# Side-chain replacements in a minibinder for an AraC/XylS-type protein

The target is an HTH araC/xylS-type domain-containing protein from Bacillaceae.

Target sequence: MPLKRGIKENIEKLSSLHPMHQKISEISTYLNDHYHMKITLEKVAKHFYISPSYLSHTFKKITGFQYKEYLQIIRLREAKRLLRESDEQIAQIADKTGYEHPANFPVIFKKITGITPGQYRKSYRT

Starting binder: MSEEERERLAREILRAMEEEQRLHRESRRRFMRRLREARRRRRRLSGSSPSYRRAIRRELEEDDAIIDMILGLIAYYKELSKLMDQL

The predicted pose of the binder on its target:
């Protein structure tokens, strides 16, 4: 009796969860491909034909991150790479990594990392 | 695939999904802790000794490792989706 009752329980549970995980996988891939653009929660929700509220809730439920936090993480990784690997101006790096206003990038970068982009770059140079 | 084999695969996928979510929560906690510590690194950076700079670099490298782990977990969702398609 317990074995027969349990045989389909995991399939049914997975069927209810699969659409949410599939959607979040697609959204995450989209963010990694388009982080350099102006991609607000509302624009992404529209692109995937879901409400902004559904995106916000589901993204946090599945990934543990708020949408904006996750996008900041992607942008931060790429900004750090450019700071280490190039001599591009701080304003150019901000633009390439999706920061709408170059003046905001150093402030956000320092808030997250504790140092300025310039200080970060110097730490990787002799 | 038999009904029992499908059920076993579904159970394994569910276990992997739960582990994935746990890893994401752990990664977020570690990342948020590093954000709270950012002001301490800023105060210590005002010193310029070589040992202080080496300590800051190690902390920054740890942050990078956490970031890579967070972003790497997304690829895992793609693999789970492939397994789910087999059901």
């Amino acid at each position: 009796m317990p074995l027969k009752r349990g045989i389909k329980e995991n399939i049914e549970k997975l069927s209810s969860l699969h659409p949410m995980h599939q959607k979040i996988s697609e959204i995450s891939t989209y963010l990694n491909d388009h982080y350099h653009m102006k991609i607000t929660l509302e624009k992404v929700a529209k692109h995937f034909y879901i409400s902004p509220s559904y995106l916000s809730h589901t993204f946090k439920k599945i990934t543990g991150f708020q949408y904006k936090e996750y996008l900041q993480i992607i942008r931060l990784r790429e900004a750090k790479r450019l700071l280490r690997e190039s001599d591009e101006q701080i304003a150019q790096i901000a633009d390439k990594t999706g920061y709408e206003h170059p003046a905001n990038f150093p402030v956000i970068f320092k808030k997250i990392t504790g140092i300025t982009p310039g200080q970060y770059r110097k730490s990787y140079r002799t | 695939m038999s009904e029992e084999e499908r059920e076993r695969l579904a159970r394994e996928i569910l276990r992997a999904m739960e582990e994935e979510q746990r890893l994401h929560r752990e990664s977020r906690r570690r990342f948020m802790r590093r954000l709270r510590e950012a002001r301490r690194r800023r105060r210590r950076l005002s010193g310029s000794s070589p040992s202080y700079r080496r300590a800051i670099r190690r902390e920054l490298e740890e942050d990078d490792a956490i970031i890579d782990m967070i972003l790497g977990l997304i690829a895992y969702y793609k693999e789970l989706s492939k397994l789910m398609d087999q059901l």

All structures and binding effects described here are computed, and none has been measured.

## The ends of helix 1

What happens when the starting binder, our first template, receives R to Q at position 41, R to F at 42 and L to M at 45?

Prediction: The mutant is less likely to bind, by the model. In the template, R42 rests against target K110 and L45 against target I115, while R41 has no steady partner. The mutant finds no reliable placement, and no single replacement can be blamed.

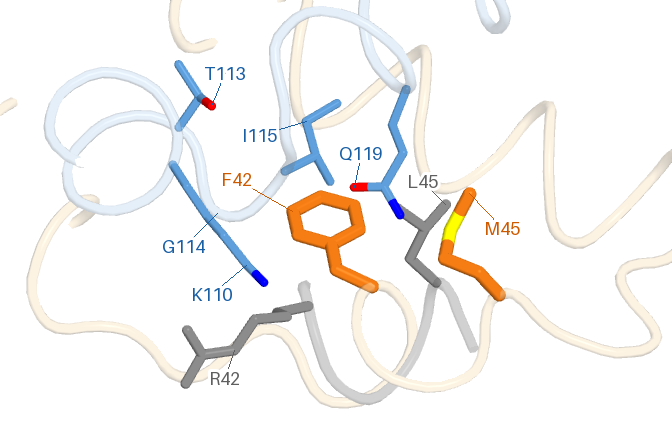
R to F at 42 and L to M at 45, overlaid on the template's pose near target K110 and I115, with old side chains gray, new ones orange and target residues blue. Here and below, any dashes link polar atoms that lie close in one sampled model; the description keeps to bonds found in a majority of the models.

How does R to K at position 11 fare?

Prediction: It is computed to be neutral, and the template stays. Lysine keeps both the positive charge and the packing against target N10.

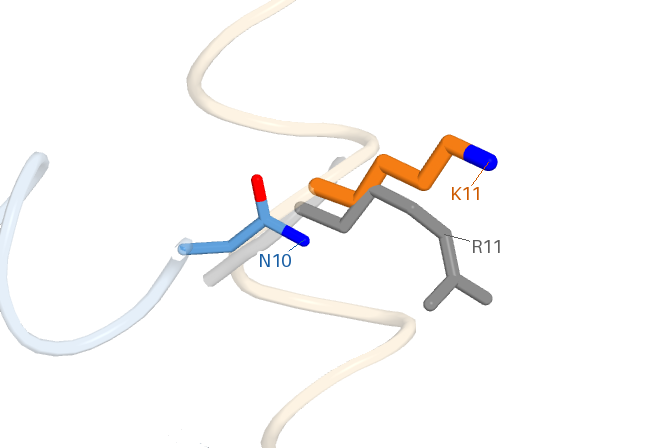
R to K at position 11, beside target N10.

What follows from E to A at position 7, L to G at 71 and K to Y at 78?

Prediction: The modelled interface deteriorates, so these are dropped. A7 still touches target I7 but loses the hydrogen bonds to target N10. G71 gives up the packing on target Y70, I73 and I74, and Y78 leaves target T29. Any of these losses could contribute.

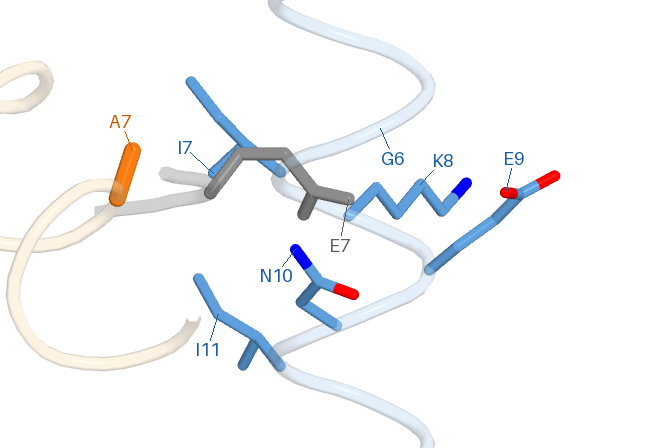
E to A at position 7, near target I7, K8 and N10.

## The middle of helix 2 and sites on helix 1

What does L to A at position 71 do?

Prediction: It is predicted to be harmless, though it is not adopted. Leucine lies against target Y70, I73, I74 and R77, whereas alanine reaches only R77. The contacts do not explain why this loss is tolerated.

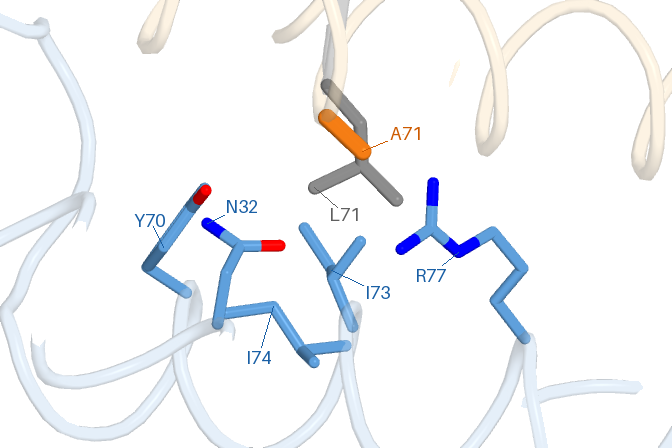
L to A at position 71, facing target Y70, I73, I74 and R77.

What about E to D at position 7, R to K at 41 and R to H at 42?

Prediction: The modelled interface holds level, and the template stays. The shorter D7 still touches target I7 and hydrogen-bonds to target N10. K41 has no steady partner and H42 loses target K110, so that contact seems dispensable.

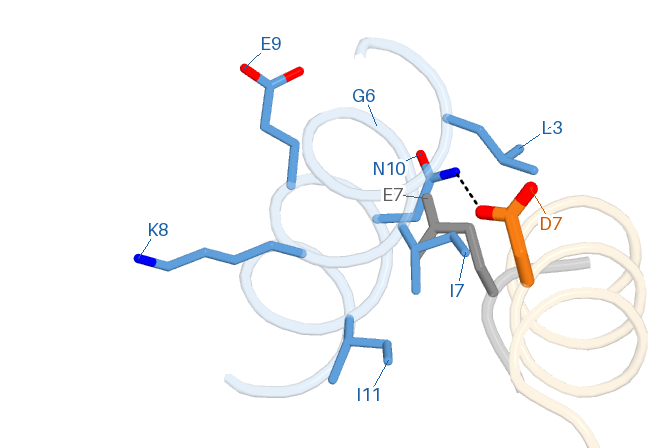
E to D at position 7, near target I7 and N10.

How does the binder respond to D to S at position 64?

Prediction: The replacement is predicted to be harmful and is discarded. D64 forms salt bridges with target K80 and R84, which a short, uncharged serine cannot do. The mutant has no dependable binding pose, suggesting that this charge pairing anchors helix 2.

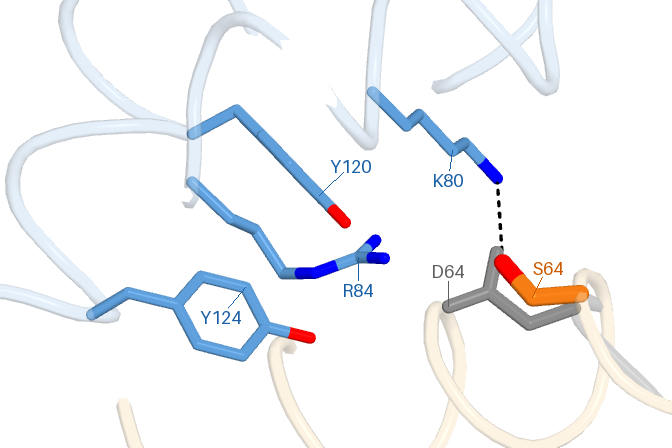
D to S at position 64, near target K80 and R84.

What is the effect of D to Y at position 68?

Prediction: The mutant is about as likely to bind, by the model, and is not kept. D68 only grazes target R77, and tyrosine finds no lasting partner, so little seems at stake.

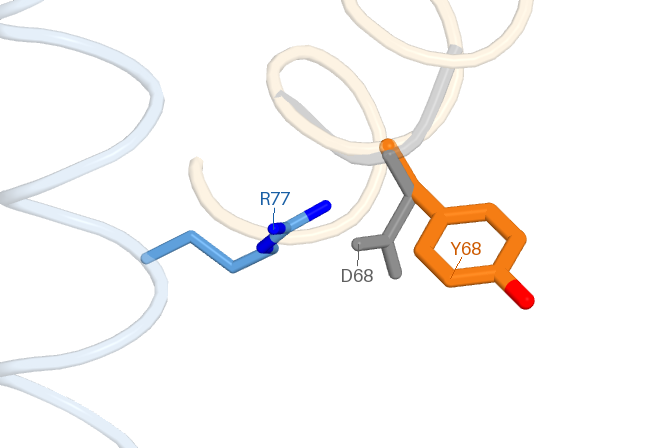
D to Y at position 68, beside target R77.

What comes of L to V at position 14, R to V at 41 and R to L at 42?

Prediction: The combination is computed to be strongly unfavorable, and the template stays. L14 normally packs against target N10, K13 and L14, but the mutant cannot be placed reliably. Valine is shorter and less suited to a helix, which may matter, although the removal of both arginines clouds the cause.

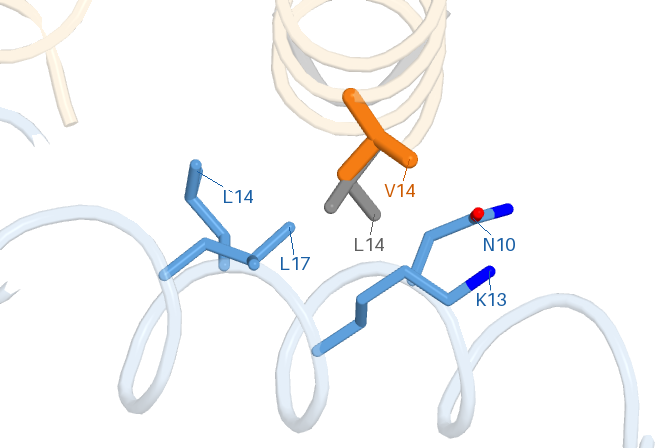
L to V at position 14, near target N10, K13 and L14.

## The end of helix 2 and the face of helix 1

What does S to D at position 81 bring?

Prediction: The modelled interface improves, and this mutant becomes the template. Serine hydrogen-bonds to target Q22; aspartate packs against Q22 and hydrogen-bonds to target H21 instead. Binder L80 and M84 also gain contact with H21. A carboxylate is a good hydrogen-bond acceptor for histidine and may help settle this end of the helix.

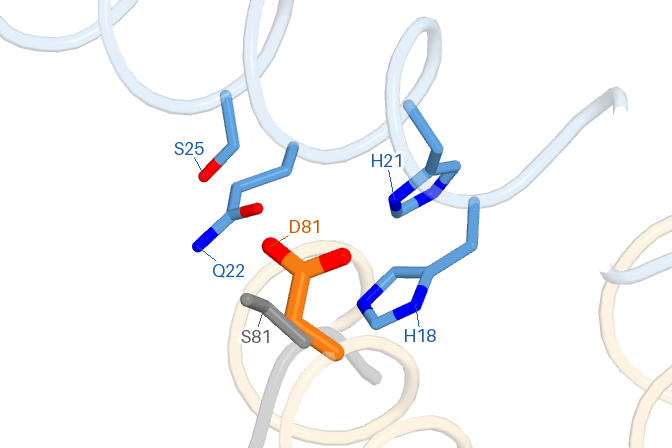
S to D at position 81, among target H18, H21, Q22 and S25.

How does E to D at position 7 fare alone?

Prediction: It is computed to be neutral and is not carried forward. Aspartate loses a hydrogen bond to the backbone of target I7, yet keeps the packing there and the bond to target N10. Either acid appears adequate.

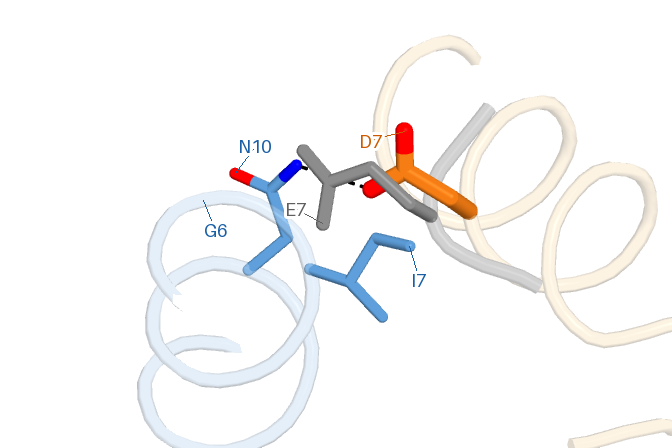
E to D at position 7, beside target I7 and N10.

What happens with Y to L at position 77?

Prediction: It is predicted to be helpful and joins the template. Both side chains pack against target H21 and S25. Farther away, binder R41 gains contact with target I115. The smaller, helix-friendly leucine may let the binder seat better, but the local contacts do not establish a reason.

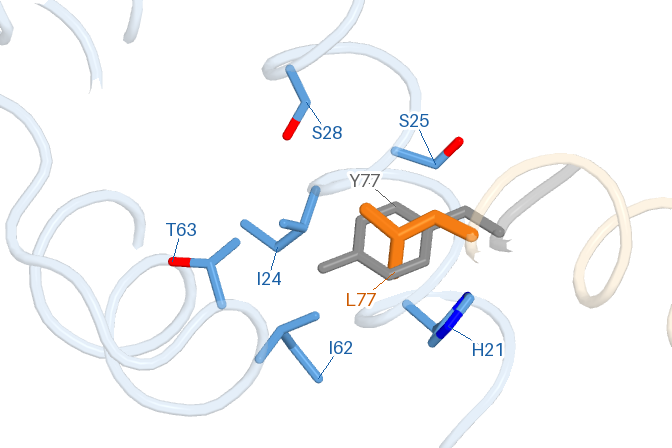
Y to L at position 77, near target H21 and S25.

What results from M to L at position 17, F to Y at 31 and R to G at 42?

Prediction: This mutant is more likely to bind, by the model, and becomes the template. Position 17 switches from target L17 to target H21. Y31 keeps the contact with target I73 and adds target F65, an aromatic partner for its ring. G42 loses target K110 and scarcely reaches target G114, while binder L45 gains target Q119. The added packing may outweigh the losses, but credit belongs to the group.

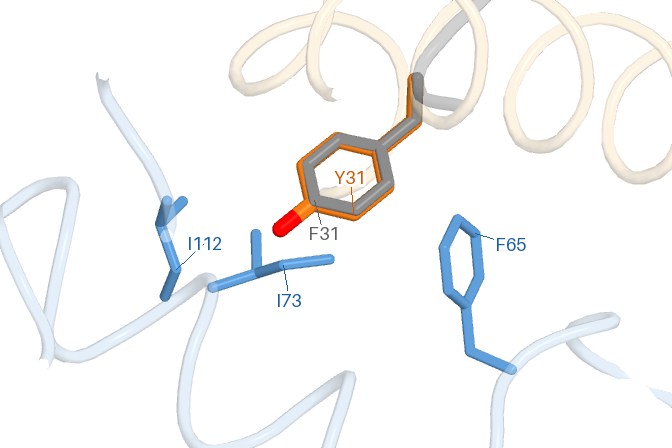
F to Y at position 31, near target F65, I73 and I112.

## Central and outer positions

What does L to A at position 71 do in this template?

Prediction: The modelled interface deteriorates sharply, so leucine stays. L71 still packs on target Y70, I73, I74 and R77, and with alanine no credible pose emerges. The same replacement was tolerated earlier, so dependence on this packing apparently varies with the rest of the binder.

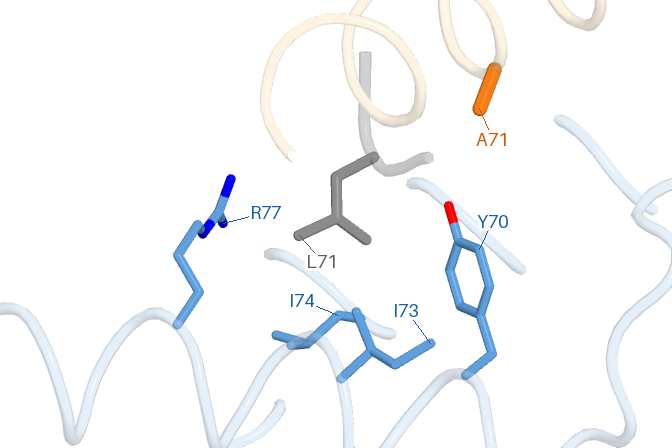
L to A at position 71, overlaid on the template's pose near target Y70, I73, I74 and R77.

What about R to E at position 8?

Prediction: The charge reversal is predicted to be harmless and is not adopted. Neither side chain makes steady contact with the target, which probably explains the indifference.

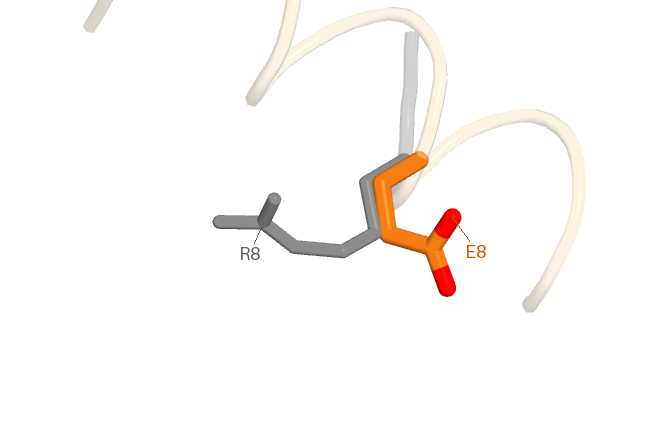
R to E at position 8, with no target residue close enough to be drawn.

How does R to Q at position 57 turn out?

Prediction: The modelled interface is essentially as good, and the template stays. Arginine packs against target Y124, while glutamine only brushes target S123 and Y124. This outer contact seems to contribute little.

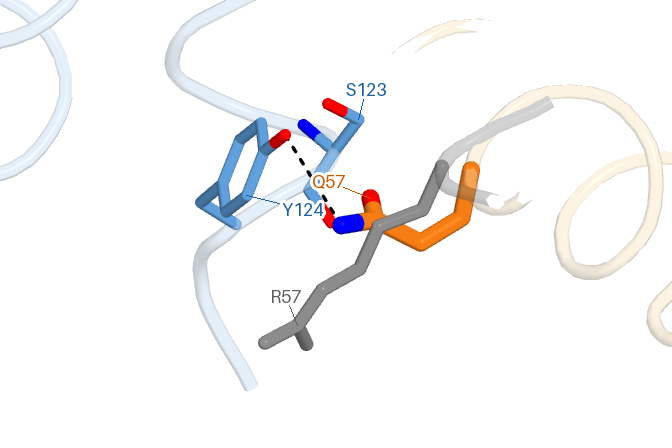
R to Q at position 57, beside target S123 and Y124.

What follows from D to E at position 68, Y to G at 76 and D to R at 85?

Prediction: The set is computed to be neutral and is not kept. The longer E68 reaches target R77 to form a salt bridge, but R85 loses the hydrogen bond to target H18. Position 76 has no steady partner either way. Gains and losses may cancel.

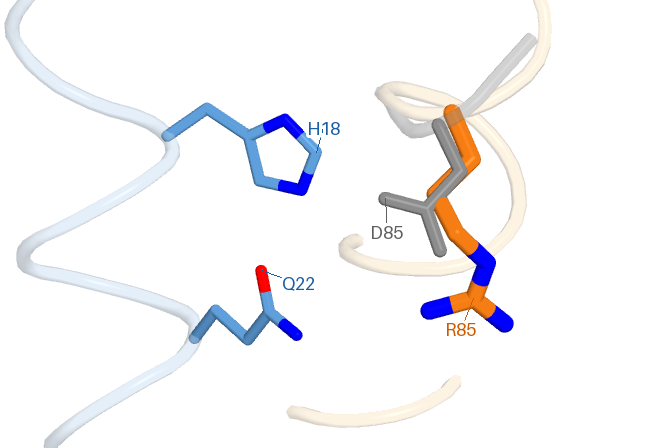
D to R at position 85, near target H18 and Q22.

## The interface as a whole

The best design carries S to D at position 81, Y to L at 77, M to L at 17, F to Y at 31 and R to G at 42. By the model, it is far more likely to bind than the starting binder.

Final binder: MSEEERERLAREILRALEEEQRLHRESRRRYMRRLREARRRGRRLSGSSPSYRRAIRRELEEDDAIIDMILGLIAYLKELDKLMDQL

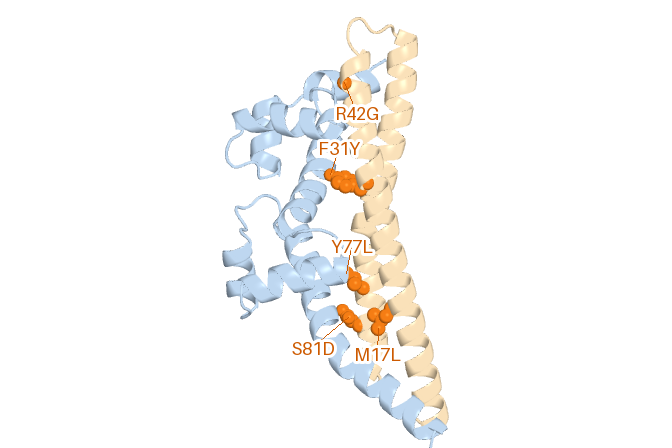
The final complex, with the target pale blue, the binder pale orange and side chains that differ from the start as orange spheres.

The predictions favor an acidic residue at binder position 64, opposite target K80 and R84, and leucine at 71, against target Y70, I73, I74 and R77. Around target H21, they favor aspartate at 81 for hydrogen bonding and leucine over tyrosine at 77 for packing. Leucine at 17 beside target H21 and tyrosine at 31 against target F65 and I73 are supported only jointly, along with glycine at 42.

Binder positions 8, 11, 57 and 68 tolerate the replacements tried, and either acid at 7 can pair with target N10. The predictions argue against removing the charge at 64 or shrinking the side chain at 71. Less certainly, they discourage shortening L14 or placing a large hydrophobic residue at 42, both seen only in combined mutants.